Client: The target is a sensor histidine kinase from Streptomyces: MSPGARLVDDAARDAEEALAQVREVTAALYPSVLRLRGLTAALTALAEQWPLPVAVVGNLRRRLPDAVEMHAYFLVRDALSRAVHGAGAGRVRVVAELGPDLVVTVADDGTAPGHGPEPALLAAVADRVAVLEGTLTVRHTPEEGTTVRAVIPVPH

The starting minibinder is: LSEEELREAAIRALRAALDEEDNPRIRRRIRAAIRALERGEEEAYDEDGDYVNVSVERTPGGTIEAVLRDEDGDLILLTVLP

This is the structural model for those sequences.
Amino acid sequence: MSPGARLVDDAARDAEEALAQVREVTAALYPSVLRLRGLTAALTALAEQWPLPVAVVGNLRRRLPDAVEMHAYFLVRDALSRAVHGAGAGRVRVVAELGPDLVVTVADDGTAPGHGPEPALLAAVADRVAVLEGTLTVRHTPEEGTTVRAVIPVPH
Amino acid sequence: LSEEELREAAIRALRAALDEEDNPRIRRRIRAAIRALERGEEEAYDEDGDYVNVSVERTPGGTIEAVLRDEDGDLILLTVLP
Repeated sequence: MSPGARLVDDAARDAEEALAQVREVTAALYPSVLRLRGLTAALTALAEQWPLPVAVVGNLRRRLPDAVEMHAYFLVRDALSRAVHGAGAGRVRVVAELGPDLVVTVADDGTAPGHGPEPALLAAVADRVAVLEGTLTVRHTPEEGTTVRAVIPVPH
Repeated sequence: LSEEELREAAIRALRAALDEEDNPRIRRRIRAAIRALERGEEEAYDEDGDYVNVSVERTPGGTIEAVLRDEDGDLILLTVLP
């Protein structure tokens, strides 16, 4: 085996690891888009980087408190991660609407038979909703997939 | 909270979830779970004879969690109240 062939293989592996690290940092960052442009823009940017189709629909007419925007962003990310890794979903729809409360819905079309999401896989989502003193509902059917719905009180 | 207070809070959470739920099969399971909790039970059958188990717990964060599962133990619905 030539030394040059091993060096090329090592360089390729290093490049793949570096790309994985950049992807991790990007996904974990408190996004400047969130701070500068608000929740809908940040969720749209997140969706564009996701490995499966994610549709984002928002009607947020104003900025929300930093904590609300932050926890709402990360609960969506965590719910999206569950959809990719646990549900076998082909597409996801994210809806963020501001009425009397902020309502965030993450619905996937995962058709994996017989096994909806485990509550332990949703613990991070539940913790974030609890910090915001909100209500979480998660429901699943084989026909519709899983829907995660958070209702978050917001100041006026 | 006493067990009665937890059960009553869970019933309120499930009624709120019922108001928002459009799927008829899930709605029947929620109604059956509410009836079970009203009787102090953890199991029921819905109007179509389908099984539901309901468990109510206080989470470490102090919220109330109601979980509905089918006969295989798979999640039907989870709801958490502050």

Consultant: All structures and changes in binding here come from prediction, not measurement.

Client: Binder loop residue Glu21 forms a salt bridge with target Arg139. Is binding better after p.Glu21Ser, or not?

Consultant: Not. It's predicted to be worse. Serine hydrogen-bonds to Arg139, but a neutral partner probably can't replace the charge pairing.

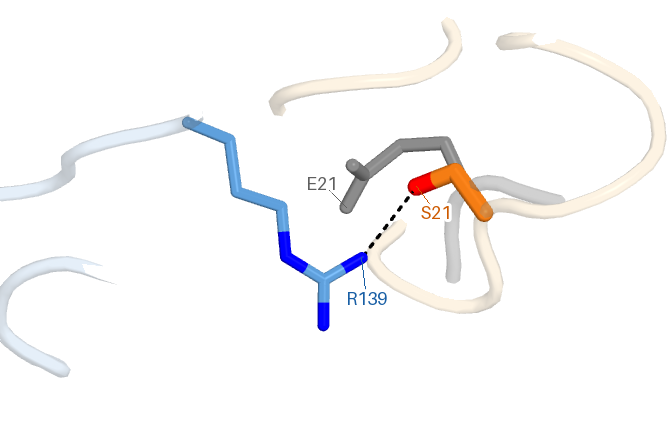
The p.Glu21Ser swap by target Arg139, with the old side chain gray, the new one orange and target residues blue. Only one of the repeated predictions is pictured each time, with dashes for its possible hydrogen bonds; the discussion ignores those that don't recur across predictions.

Client: Val80, in the binder's fourth strand, packs against target Leu136 and shares a backbone hydrogen bond with it. Would I regret ordering p.Val80Ile?

Consultant: Not really; predicted binding is about unchanged. Isoleucine keeps both contacts but finds no new partner, and the binder loses contact with target Glu118 and Pro119. We keep valine.

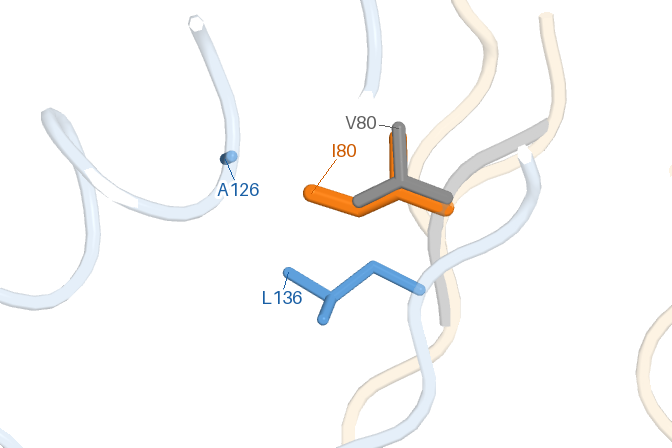
The p.Val80Ile swap by target Ala126 and Leu136.

Client: Binder loop residue Leu75 rests on target Pro117. Is the p.Leu75Phe variant an improvement over the starting design?

Consultant: Yes, a predicted improvement, and it becomes the template. Phenylalanine reaches target Leu122 and Val138 as well as Pro117. The larger ring probably fills this hydrophobic patch better, outweighing lost contacts with Glu118 and Pro119.

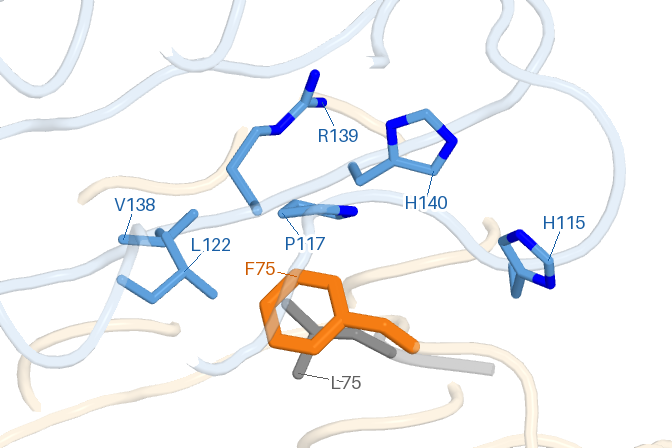
The p.Leu75Phe swap among target His115, Pro117, Leu122, Val138, Arg139 and His140.

Client: Binder Glu20 grazes target Arg149, Glu21 pairs with target Arg139, and Thr63 grazes target Ala130. Is binding better after p.Glu20Pro + p.Glu21Arg + p.Thr63Phe?

Consultant: No, it's predicted to be far worse. Phe63 packs on target Asp127 and Ala130, but Pro20 has no steady contact, and Arg21 trades a salt bridge for a like charge near Arg149. Repulsion is plausible, though no single swap can be blamed.

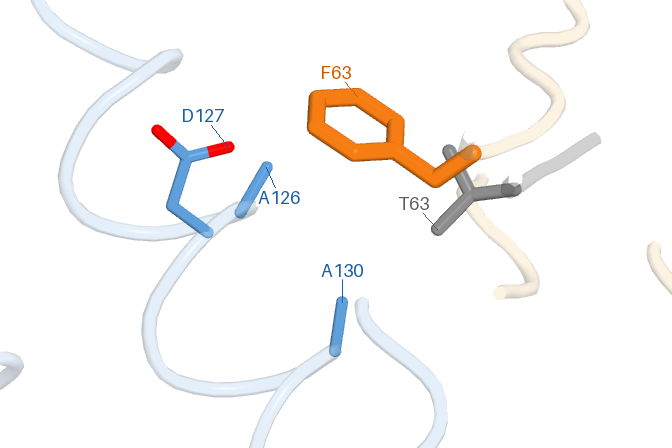
The p.Thr63Phe swap by target Ala126, Asp127 and Ala130.

Client: Binder loop residue Asn23 lightly touches target Arg139 and Glu144. Is p.Asn23Arg something I'd regret, binding-wise?

Consultant: Probably; predicted binding gets much worse. The arginine forms a salt bridge with Glu144 but also sits near positive Arg139, which may cost more than the bridge earns.

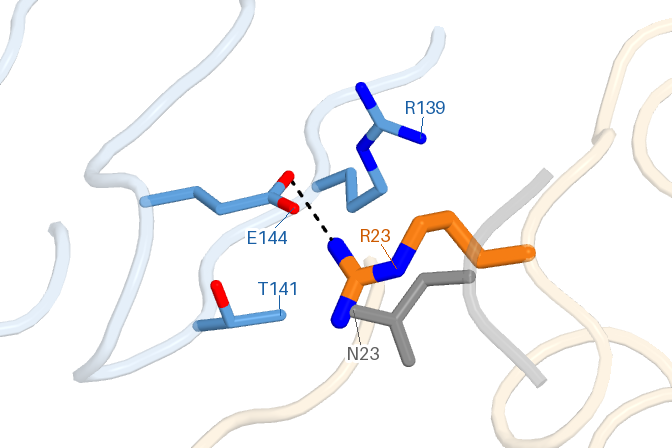
The p.Asn23Arg swap by target Arg139, Thr141 and Glu144.

Client: Leu78, in the binder's fourth strand, only brushes target Leu136 and Thr137 in the template. Does p.Leu78Asn improve on that?

Consultant: No, it's a large predicted step backward. Asn78 has a backbone hydrogen bond to target Val138 but no side-chain packing. A small polar group likely suits these greasy surroundings poorly.

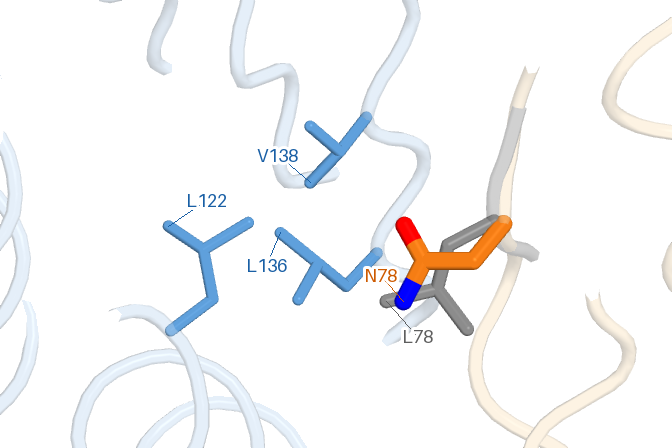
The p.Leu78Asn swap by target Leu122, Leu136 and Val138.

Client: From that same lightly touching leucine, is binding better after p.Leu78Tyr, or not?

Consultant: Not better; about unchanged in the prediction, so leucine stays. Tyrosine makes the backbone bond to Val138 and packs on it and target Pro119. Its ring may supply the nonpolar surface that asparagine lacks.

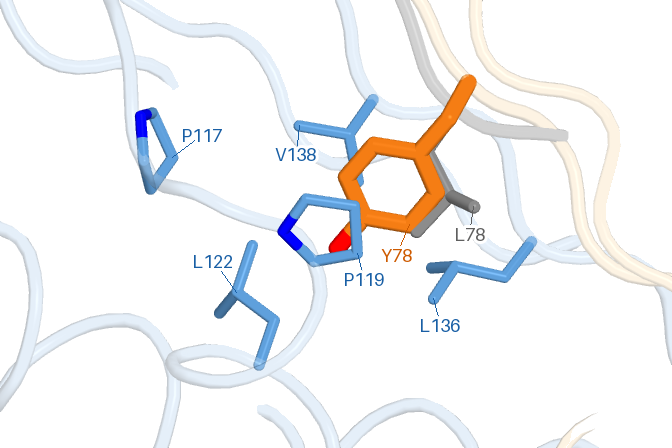
The p.Leu78Tyr swap among target Pro117, Pro119, Leu122, Leu136 and Val138.

Client: Back at binder Asn23, in slight contact with target Arg139 and Glu144, would I regret p.Asn23Asp?

Consultant: Probably; binding is expected to get much worse. Aspartate mirrors arginine, pairing with Arg139 while facing the like charge of Glu144. Either charge seems to meet a repelling neighbor here.

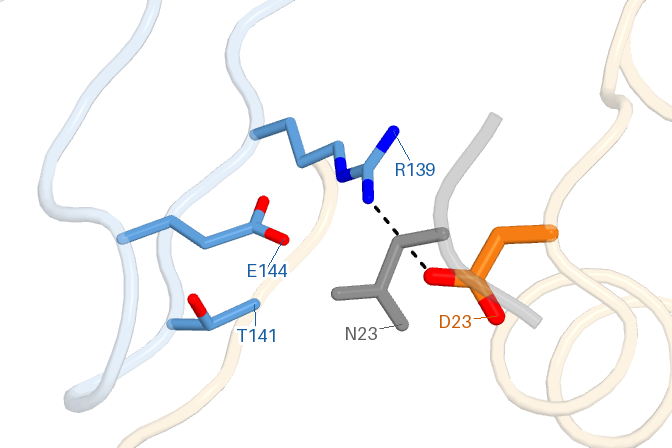
The p.Asn23Asp swap by target Arg139, Thr141 and Glu144.

Client: Binder Glu20 and Leu81 skim target Arg149 and Thr135, respectively, and Asp74 has no steady contact. Is p.Glu20Trp + p.Asp74His + p.Leu81Tyr an improvement over the template?

Consultant: No, it's a major predicted step backward. The binder can't be placed reliably on the target, so there are no contacts to explain the drop or single out a swap.

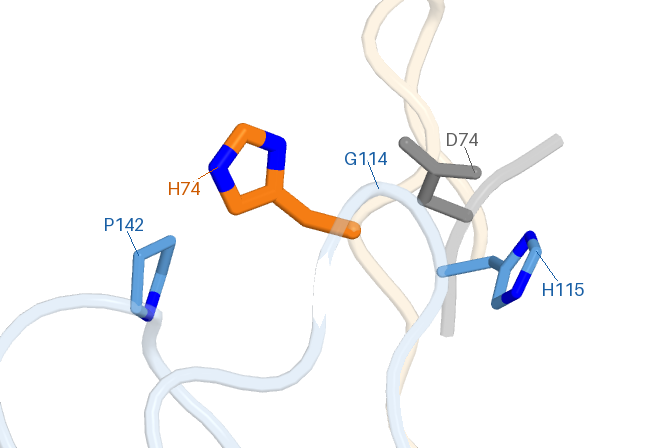
The p.Asp74His swap, laid onto the template's pose, by target Gly114, His115 and Pro142.

Client: Binder Phe75 packs against target Pro117, Leu122 and Val138. Is binding better after p.Phe75Tyr?

Consultant: No, the prediction is far worse. Tyrosine keeps Pro117 and touches target Pro119, but leaves Leu122 and Val138. Its hydroxyl is probably hard to bury in that patch.

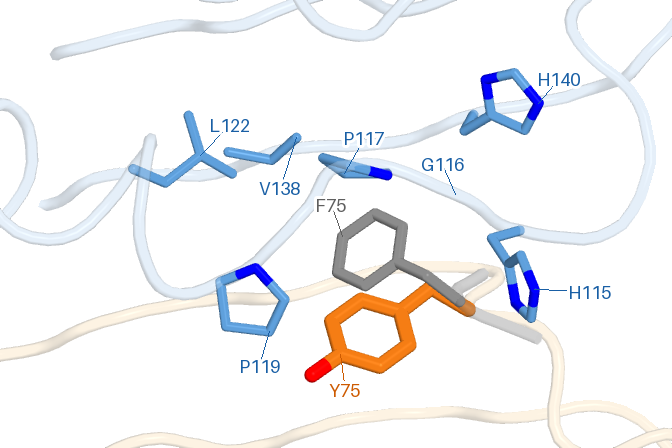
The p.Phe75Tyr swap among target His115, Gly116, Pro117, Pro119, Leu122, Val138 and His140.

Client: Glu65, in the binder's third strand, has no stable target contact. Would I regret ordering p.Glu65Tyr?

Consultant: No, it improves predicted binding and gives us a new template. Tyr65 has no stable contact in this variant either, but binder Thr59 and Thr63 now meet a target helix at Ala123, Ala126 and Asp127. The effect may be indirect, through how the binder's sheet sits.

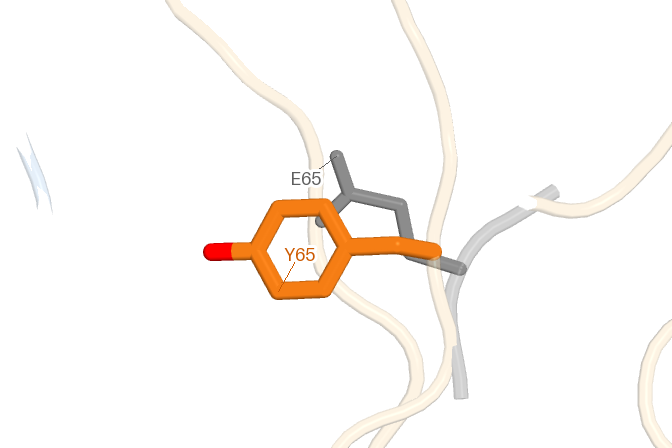
The p.Glu65Tyr swap, with no target residue close enough to draw.

Client: Binder Asp74 touches target Gly114, Leu77 packs on target Thr137 and Arg139, and Val80 on target Ala126 and Leu136. Does p.Asp74Asn + p.Leu77Phe + p.Val80Leu improve on the template?

Consultant: Yes, it's a predicted improvement, and all three carry forward. Phe77 adds target Val138 and Leu80 adds target Val129, while Asn74 hardly touches Gly114. Binder Asp22 gains a salt bridge to Arg139 as Glu20 loses one to target Arg149. Broader packing may explain the gain, but the credit can't be divided.

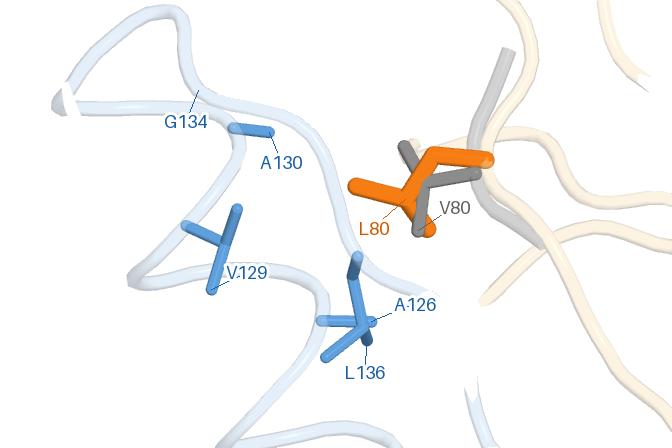
The p.Val80Leu swap among target Ala126, Val129, Ala130, Gly134 and Leu136.

Client: Binder Arg25, in the second helix, pairs with target Glu143. Leu78 packs on target Val138, and Leu80 on target Ala126, Val129 and Leu136. Is binding better after p.Arg25Glu + p.Leu78Arg + p.Leu80Gln, or not?

Consultant: Not. It's predicted to be far worse, with no dependable binding arrangement. Reversing a paired charge and making two packing residues polar could each contribute.

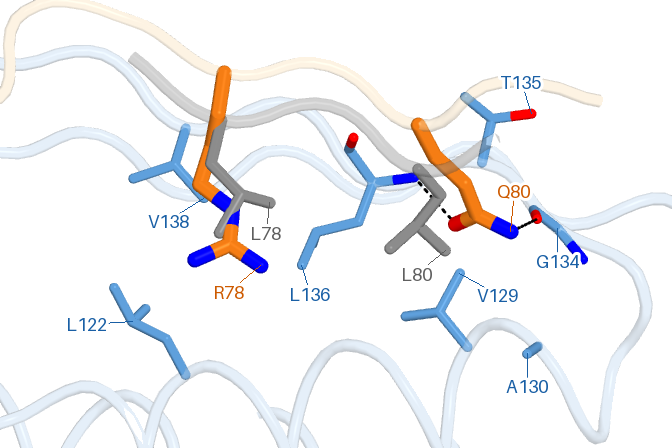
The p.Leu80Gln and p.Leu78Arg swaps by target Leu122, Val129, Ala130, Gly134, Thr135, Leu136 and Val138.

Client: Those leucines make the same contacts in the template, and binder Arg69 grazes target Pro119. Would I regret p.Arg69Trp + p.Leu78Val + p.Leu80Val?

Consultant: Probably; predicted binding gets worse. Trp69 touches target Gly116 and both valines keep their backbone bonds, but Val80 falls short of Val129, and binder Ile26 and Phe75 come off target Arg139. Thinner packing may matter, though the swaps aren't separated.

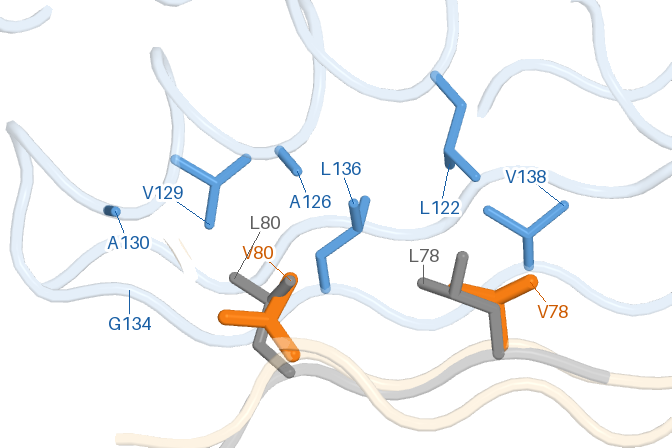
The p.Leu80Val and p.Leu78Val swaps by target Leu122, Ala126, Val129, Ala130, Gly134, Leu136 and Val138.

Client: Binder Glu21 now packs against target Arg139 as well as pairing with its charge. Is p.Glu21Trp an improvement over the template?

Consultant: No, it's a predicted step backward. Tryptophan lies against target Thr137, Arg139 and Thr147, hydrogen-bonding to Thr137, and binder Glu20 regains target Arg149. But Arg139 loses its bridges to binder positions 21 and 22. As with serine, the missing charge is the likely cost.

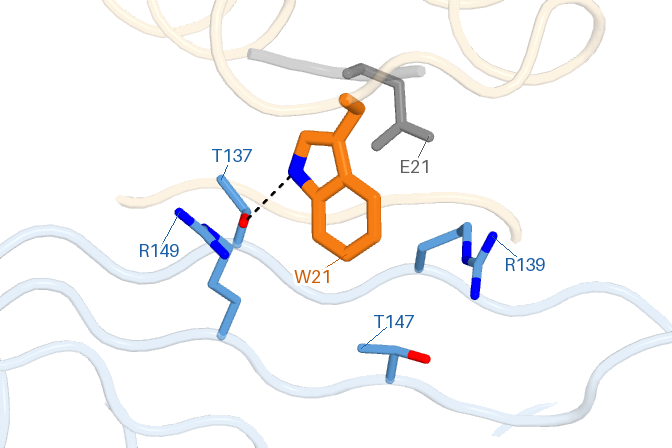
The p.Glu21Trp swap by target Thr137, Arg139, Thr147 and Arg149.

Client: Binder Asn23 brushes target Arg139, Thr141 and Glu144. Is binding better after p.Asn23His?

Consultant: Not better; about the same by prediction, so asparagine stays. Histidine packs on Thr141, while binder Glu21 loses its packing on Arg139. Being mostly neutral, histidine presumably avoids the repulsion that arginine and aspartate meet.

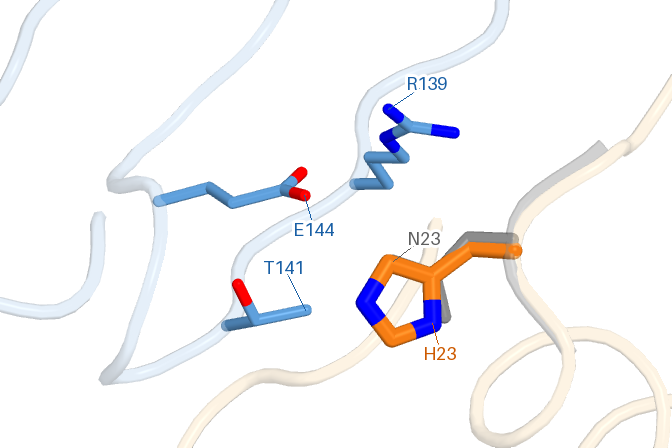
The p.Asn23His swap by target Arg139, Thr141 and Glu144.

Client: Which design is best overall?

Consultant: The one carrying p.Glu65Tyr + p.Asp74Asn + p.Leu75Phe + p.Leu77Phe + p.Val80Leu. It's predicted to bind far better than the start, with a confidently modelled interface in which Tyr65 does touch target Pro119.

Its sequence is: LSEEELREAAIRALRAALDEEDNPRIRRRIRAAIRALERGEEEAYDEDGDYVNVSVERTPGGTIYAVLRDEDGNFIFLTLLP

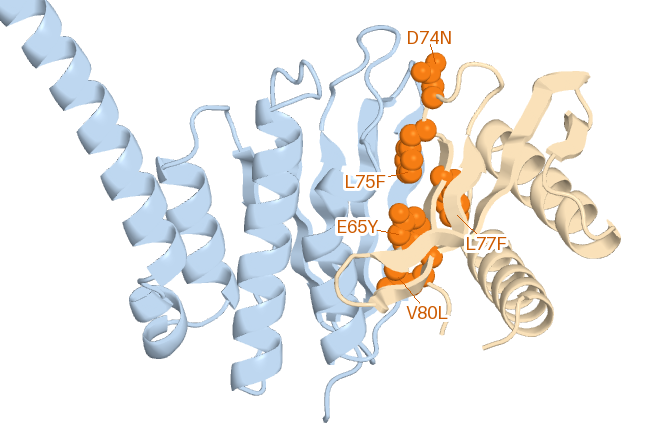
The whole final complex, with the target pale blue, the binder pale orange and side chains that differ from the start as orange spheres.

Client: What does this target want from a binder?

Consultant: The predictions favor strand pairing, with binder residues 76, 78 and 80 bonding through their backbones to target His140, Val138 and Leu136. Around that they favor nonpolar packing: phenylalanine at 75, leucine or tyrosine at 78 and, on evidence from combined swaps, phenylalanine at 77 and leucine at 80. Tyrosine at 65 is favored too, perhaps by helping binder Thr59 and Thr63 reach the target helix.

For charge, they favor glutamate at 21 facing target Arg139, and the best design also pairs binder Asp22 with Arg139 and binder Arg25 with target Glu143. They argue against losing the acid at 21, putting either charge at 23, adding a hydroxyl to the ring at 75, or placing a small polar side chain at 78.